# A nanobody against ribosomal protein bS6

The target is small ribosomal subunit protein bS6 from Desulfuromonas: MRTYETIYIVHPEIVGDGYQAIVEKFKGILEGLKANVLKVDEWGTRKLAYPVKKQGRGTYVLMAYEAAADVIAELERRMRINENVIKFQTVLLENGYQETVPAAGETEGAEDVEEEVEDNE

The starting binder is a nanobody, numbered sequentially along its chain: QVQLVESVGGLVQPGDSLRLSCAASGPFFSFLNMAWFRQVPGKEREFVSHINNDGSTNYADSVEGRFTISRDSAKRTVYLQMNTLAPEDTAAYYCAAGLPFMRNPSDPDDYDSWGQGTLVTVSS

Backbone model:
């Protein structure tokens, strides 16, 4: 089981119930393949760098999930055949899923000036 | 939503180097296109550099060859290495994040999230 993120772009004319059905379809595909869905984010409609399937815009949906590697092939196969999905991409998260991390600022020791004295400000 | 926090900038001499970092918190960092913009008071934000989620980069002509953008997915951080700094590089530097496949990475309007900015001053 590894952690993956998939972004897919829905045809911009698919709205309302049709759009929601697509979002639920791919979440359901992951769940049916025994993936653990961690997050589904809907980022809305954006302009594209170049027309994709003659569309200058697309609606972005992002999913984070834990799955066996073979799940990715089937998810992407289902996306590829869906006429309303104009683009998709999956990446492996080497370090697992982290949504909010105080990590980069986390000190491994003598963190200097970490809390400025509030003596005059 | 992605929150961006830039490193502290600084005051440097002409010819010096300075490295800025921008830490991102929030989901889906691996898909974000990251950029640096800069702004001098009274002027519009100026594109400096961009790095795609696939690692490809682009630079404004004024900084190409002197500045290098890079990213570290494990630390969820993007960097701007600024070499051979000149007084003309004095500005507030802003980190920005946007979704992939954006129309124009040089256009501030294509970015969804912005840092608070950090001041870099190169003495004249």
């Amino acid at each position: 089981m590894r952690t993956y993120e998939t972004i897919y772009i829905v045809h911009p004319e698919i709205v309302g119930d049709g759009y929601q059905a697509i979002v639920e379809k791919f979440k359901g595909i992951l769940e049916g393949l025994k993936a653990n869905v961690l997050k589904v984010d809907e980022w809305g409609t954006r302009k594209l760098a170049y027309p994709v399937k003659k569309q200058g815009r697309g609606t972005y949906v992002l999913m984070a999930y834990e799955a066996a590697a073979d799940v990715i092939a089937e998810l992407e196969r289902r996306m590829r055949i869906n006429e309303n999905v104009i683009k998709f991409q999956t990446v492996l998260l080497e370090n697992g899923y982290q949504e909010t991390v105080p990590a980069a600022g986390e000190t491994e020791g003598a963190e200097d000036v970490e809390e400025e004295v509030e003596d005059n400000e | 939503q992605v929150q961006l926090v830039e490193s502290v900038g600084g005051l440097v001499q002409p010819g010096d180097s300075l490295r800025l970092s921008c830490a991102a918190s929030g989901p889906f960092f691996s898909f974000l296109n990251m950029a640096w913009f800069r702004q001098v008071p009274g002027k519009e934000r100026e594109f400096v550099s961009h790095i795609n989620n696939d690692g490809s980069t682009n630079y404004a002509d004024s900084v190409e060859g002197r500045f290098t953008i890079s990213r570290d997915s494990a630390k969820r951080t993007v960097y701007l290495q600024m070499n051979t700094l000149a007084p003309e590089d004095t500005a507030a530097y802003y980190c920005a994040a946007g979704l992939p496949f954006m129309r124009n990475p040089s256009d501030p309007d294509d970015y969804d999230s912005w840092g608070q900015g950090t001041l870099v001053t190169v003495s004249s």

The site is mostly a face of the target's β-strands. From the binder's CDR1 loop, Phe28 lies against target Leu62, Met63 and Ala64, and Phe31 against Ile7 and Val91. From CDR3, Phe101 meets target Ile9, Tyr60 and Lys87, while Asp112 pairs with target Arg46.

All structures and binding effects here are computed predictions, not experimental findings. Each trial mutates the best design so far, the parent, which is replaced only when a variant outperforms it.

## CDR1 and the surface around target Glu5

Trial 1. Should we expect F28K to leave binding intact, or change it?

Prediction: Change it, much for the worse. Binder Phe28 rests against target Glu5, Lys39, Asp41, Leu62, Met63 and Ala64, whereas the lysine variant cannot be placed reliably. A charged, flexible chain probably suits this partly nonpolar patch poorly.

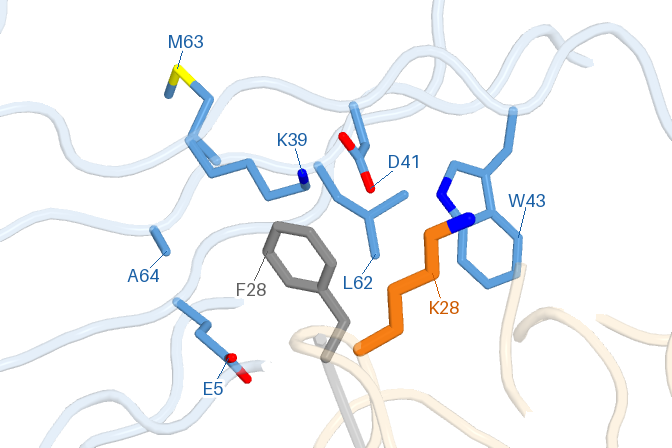
F28K overlaid on the parent's pose near target Lys39 and Leu62, with the old side chain gray, the new orange and target residues blue. In every panel, a dashed line is a polar contact in that particular model; the discussion ignores those that don't recur across predictions.

Trial 2. Is the F28L variant a stronger binder?

Prediction: No, it's weaker. Leucine keeps the position hydrophobic, yet no dependable pose emerges. This suggests that the ring's size and flatness matter too.

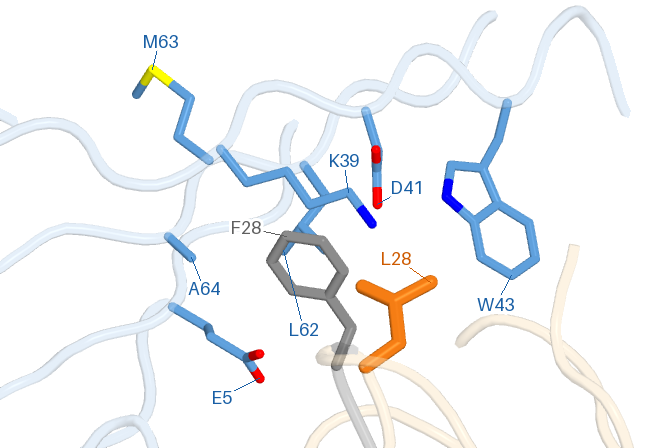
F28L beside target Glu5, Leu62 and Ala64.

Trial 3. May I ask whether G26R, S30R and D112T together are bad news for binding?

Prediction: Yes, they're bad news. In the parent, Gly26 hydrogen-bonds to the backbone of target Glu99, Ser30 bonds to target Glu5, and Asp112 forms its salt bridge. The variant's placement is uncertain, and no single mutation can be blamed.

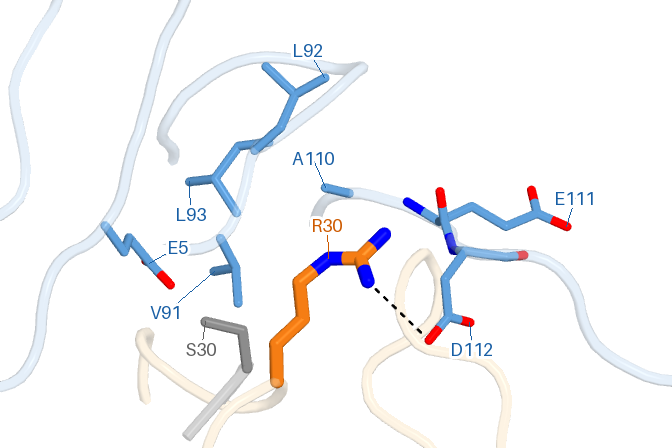
S30R with target Glu5, Val91 and Leu93.

## The central strands around target Ile7

Trial 4. What's the verdict on F101W?

Prediction: Favourable, with greatly improved binding. Tryptophan keeps the contacts with target Ile9, Tyr60 and Lys87 and the backbone hydrogen bond to Ala49, and also reaches Ile7 and Gln89. Its larger double ring probably covers this surface more fully. F101W joins the parent.

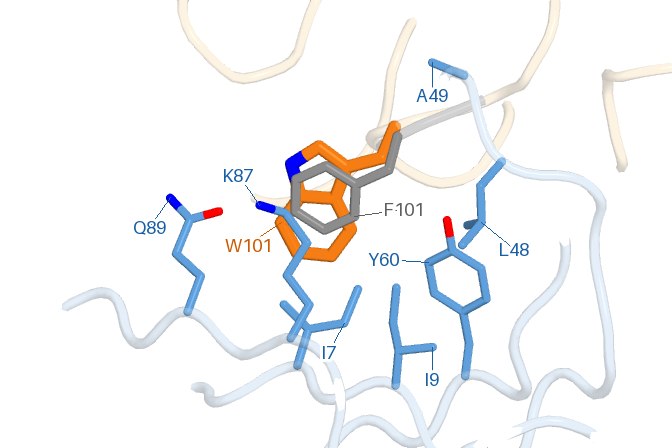
F101W among target Ile7, Ile9, Tyr60 and Gln89.

Trial 5. Should we expect F31L, W101F and R103V to preserve binding, or change it?

Prediction: Change it, for the worse. The binder shifts, and its residue 101 loses target Ile7 and Tyr60. Binder Leu31 picks up target Leu62, while residue 103 trades target Lys47 for Ala49. Undoing the tryptophan is a plausible cause, though this trial cannot isolate it.

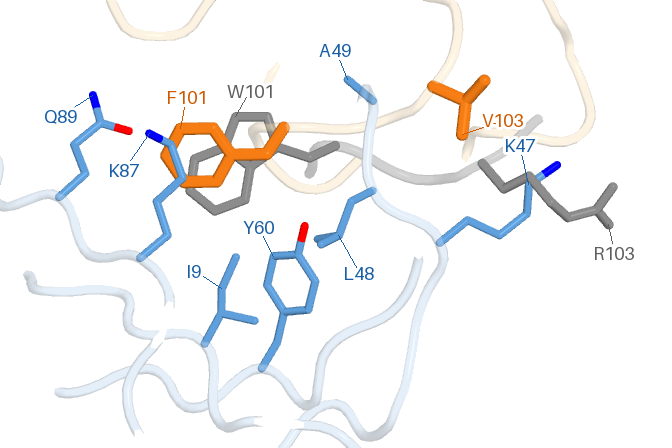
W101F and R103V near target Ile9, Lys47 and Ala49.

Trial 6. Is the variant with F31Y, L32Y and W101D a stronger binder?

Prediction: No, it's far weaker, with no reliable docking arrangement. The parent's Phe31 and Trp101 both cover target Ile7, and its Leu32 grazes target Trp43. Replacing a broad ring with a small charged group is probably costly, but the tyrosines may contribute.

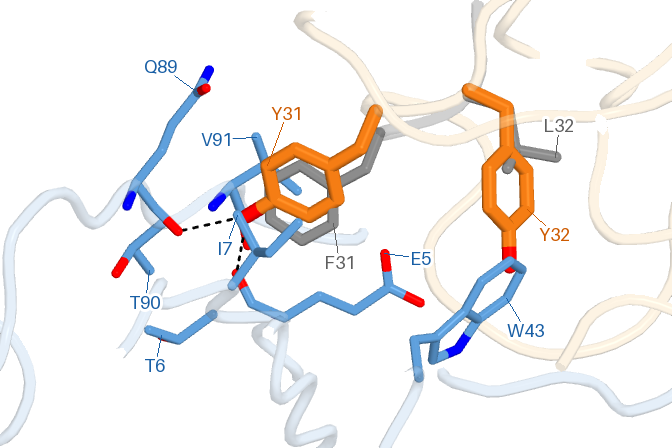
F31Y and L32Y near target Ile7, Trp43 and Val91.

Trial 7. Is F31L alone bad news for binding?

Prediction: No, it's good news. Leucine keeps target Glu5, Ile7 and Val91, exchanging Thr6 and Gln89 for Leu62. Binder Leu32 now settles against target Trp43, and binder Trp101 reaches target Phe88. The smaller side chain may let both loops seat better. The parent now carries F31L and F101W.

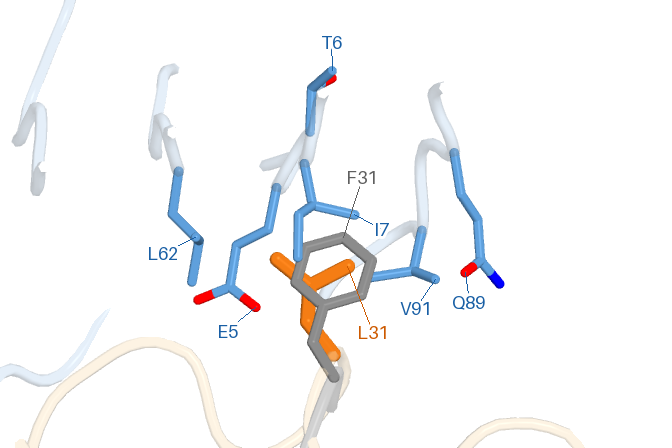
F31L among target Ile7, Leu62 and Val91.

## CDR3 and the edge around target Arg46

Trial 8. What's the verdict on N104L?

Prediction: Unfavourable, with weaker binding. Neither side chain touches the target steadily. Binder Met102 gains target Arg46 and binder Leu99 loses target Leu62, but these contacts do not clearly explain the result.

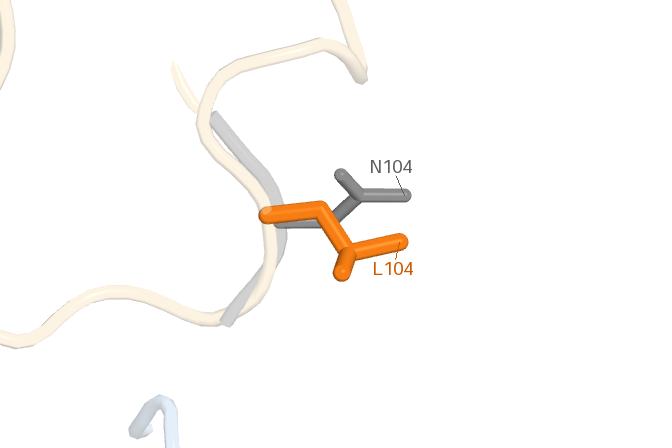
N104L with the parent overlaid on the new pose and no target residue close enough to draw.

Trial 9. Should we expect D112F to leave binding intact, or change it?

Prediction: Change it, for the worse. Phenylalanine still touches target Trp43 but cannot form aspartate's salt bridge to Arg46. Binder Pro27 and Leu99 also lose contacts. In this parent, the ring apparently does not repay the lost charge pair.

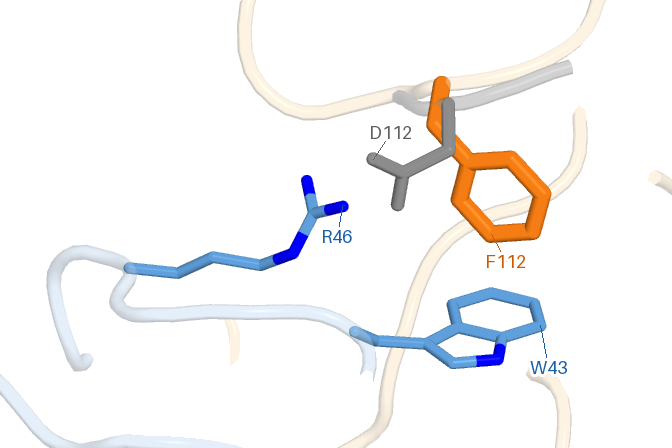
D112F beside target Trp43 and Arg46.

Trial 10. Do F28Y, S30Y and D112G make a stronger binder?

Prediction: No, a much weaker one. In a shifted pose, binder Tyr28 gains a hydrogen bond to target Asp41 but loses Lys39 and Ala64. Binder Tyr30 only brushes target Val91, and Gly112 holds neither target Trp43 nor Arg46. A new hydrogen bond need not outweigh losses elsewhere.

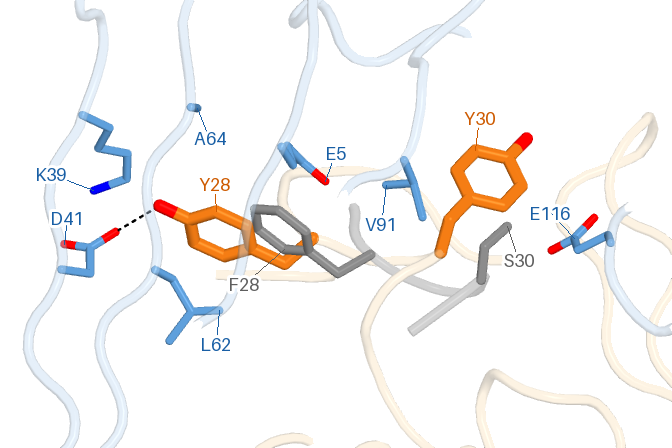
F28Y and S30Y near target Asp41, Leu62 and Val91.

Trial 11. Is D112G by itself bad news for binding?

Prediction: Yes, very bad news. Both the salt bridge to target Arg46 and the packing against Trp43 disappear. Phenylalanine retains the latter and costs less, suggesting that this packing matters, although glycine may also loosen the loop.

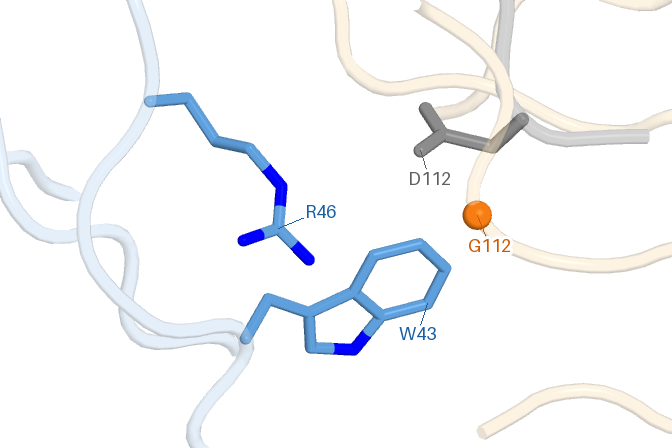
D112G beside target Trp43 and Arg46.

Trial 12. What's the verdict on P100I, R103M and D112N?

Prediction: Unfavourable, as binding weakens. Binder Ile100 retains proline's contacts with target Ile7 and Tyr60. Met103 removes a positive charge beside target Lys47 but loses the backbone bond to it. Asn112 keeps target Trp43 without the salt bridge. These losses may outweigh any relief of repulsion.

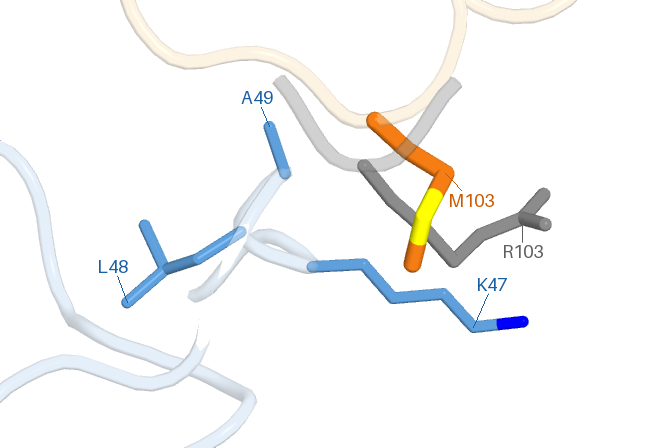
R103M beside target Lys47, Leu48 and Ala49.

Trial 13. Should we expect P100Y to preserve binding, or change it?

Prediction: Change it, greatly for the worse. Binder Pro100 sits on target Ile7, its backbone hydrogen-bonded to Tyr60, while the variant finds no convincing pose. Tyrosine may be too bulky here, or the loop may miss proline's rigidity.

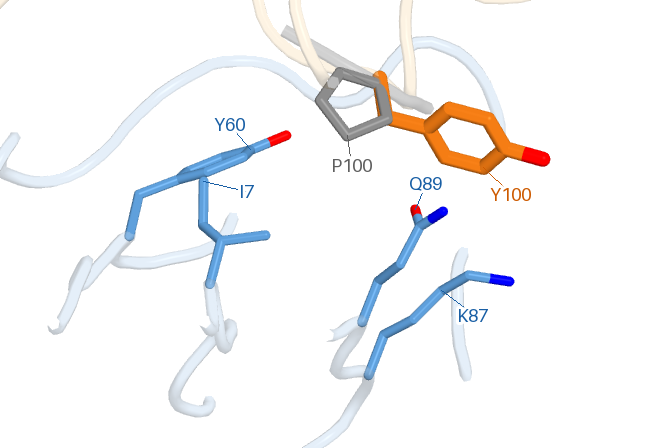
P100Y near target Ile7 and Tyr60.

Trial 14. Is the D112R variant a stronger binder?

Prediction: No, it's weaker. Arginine maintains contact with target Trp43, but cannot form a salt bridge with the likewise positive Arg46. Perhaps as a result, the binder moves, and its Arg76, Leu99 and Trp101 lose some packing.

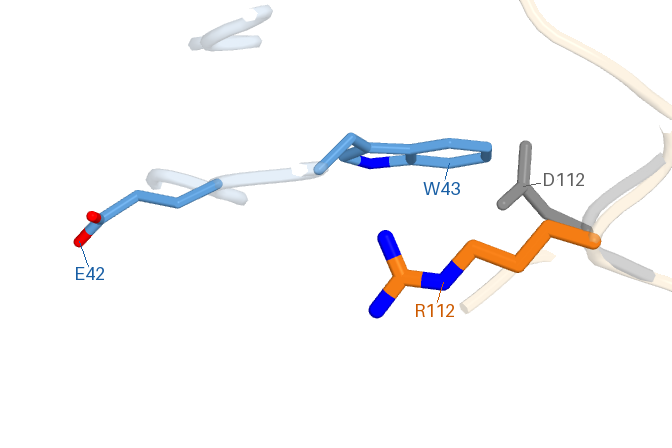
D112R near target Glu42 and Trp43, with the parent overlaid on the new pose.

## CDR2, CDR3 and target Gln89 and Ala49

Trial 15. May I ask whether L32K, N53F and M102F are bad news for binding?

Prediction: Yes, very bad news. Binder Lys32 largely withdraws from target Trp43, and Phe53 touches target Gln89 without asparagine's hydrogen bond. Binder residue 102 stays marginal. The pose shifts and the salt bridge to target Arg46 breaks, leaving several possible causes.

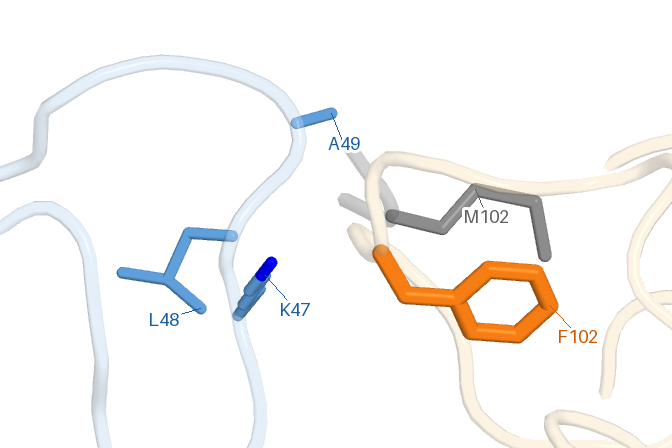
M102F near target Lys47, Leu48 and Ala49.

Trial 16. What's the verdict on S30N, N53Y and W101D?

Prediction: Strongly unfavourable, with no trustworthy pose. The parent's Ser30 contributes little contact, but its Asn53 bonds to target Gln89 and its Trp101 packs broadly. Both variants containing W101D fare very poorly, consistent with a penalty for burying charge, though neither isolates it.

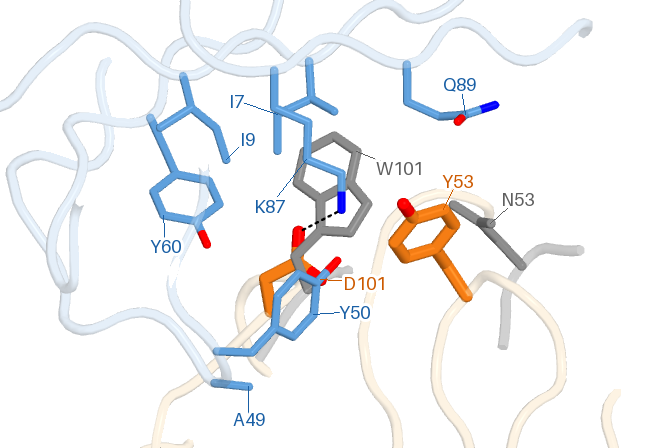
W101D and N53Y near target Ile9, Tyr60 and Gln89.

Trial 17. Should we expect W101F alone to leave binding intact, or change it?

Prediction: Change it, much for the worse. Phenylalanine retains target Ile9, Lys87 and Gln89 but loses Ile7, Tyr60, Phe88 and the backbone bond to Ala49. This reversal supports the inference that the larger ring fits better.

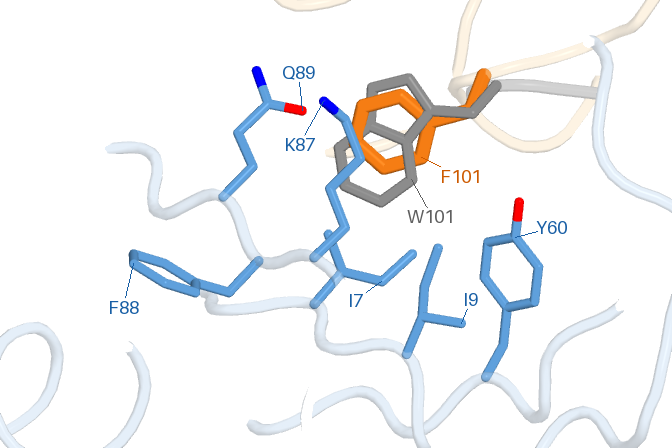
W101F among target Ile7, Tyr60 and Phe88.

Trial 18. Do M102A, R103V and D112F make a stronger binder?

Prediction: Yes, stronger, and all three are kept. Binder Ala102, like methionine, only skims the target. Val103 gives up contacts with target Lys47 and Leu48 but removes the like-charge pairing with Lys47. Phe112 keeps target Trp43 without the salt bridge, and the pose shifts.

Since D112F alone is unfavourable, one or both accompanying mutations must offset or alter its effect. Less repulsion may help, but trial 12 also removes that charge without a net gain, so the contacts leave the improvement unexplained.

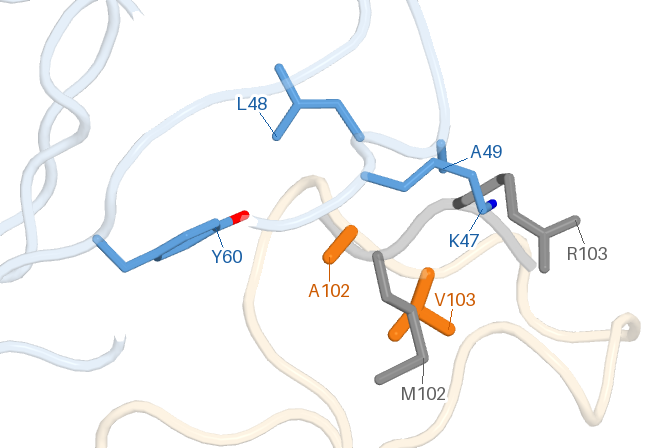
M102A and R103V near target Lys47, Ala49 and Tyr60.

## What the bS6 surface wants

The best design carries F31L, F101W, M102A, R103V and D112F, and is predicted to bind far better than the start: QVQLVESVGGLVQPGDSLRLSCAASGPFFSLLNMAWFRQVPGKEREFVSHINNDGSTNYADSVEGRFTISRDSAKRTVYLQMNTLAPEDTAAYYCAAGLPWAVNPSDPDDYFSWGQGTLVTVSS

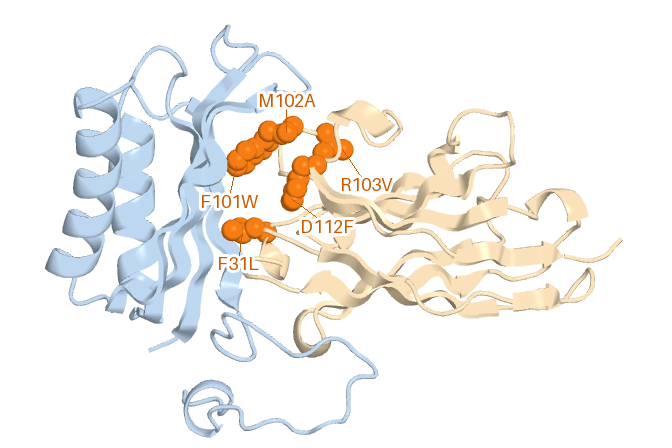
The final complex, with the target pale blue, the binder pale orange and side chains that differ from the start as orange spheres.

The predictions favour two aromatic anchors on the binder: phenylalanine at 28, against target Leu62 to Ala64, and tryptophan at 101, across target Ile7, Ile9, Tyr60 and Lys87 to Gln89. Bigger is not always better, since leucine outperforms phenylalanine at binder position 31, and proline outperforms tyrosine at 100. Binder Leu32 and Leu99 cover target Trp43, and binder Asn53 bonds to target Gln89, though none is tested alone.

At binder position 112, the predictions favour a side chain that reaches target Trp43. Aspartate, with its salt bridge, beats every single replacement tried, yet phenylalanine combined with Ala102 and Val103 does better still.

They disfavour lysine or leucine at 28, a smaller residue at 101, leucine at 104 and glycine at 112. Keep the anchors, and judge the surrounding mutations in combination.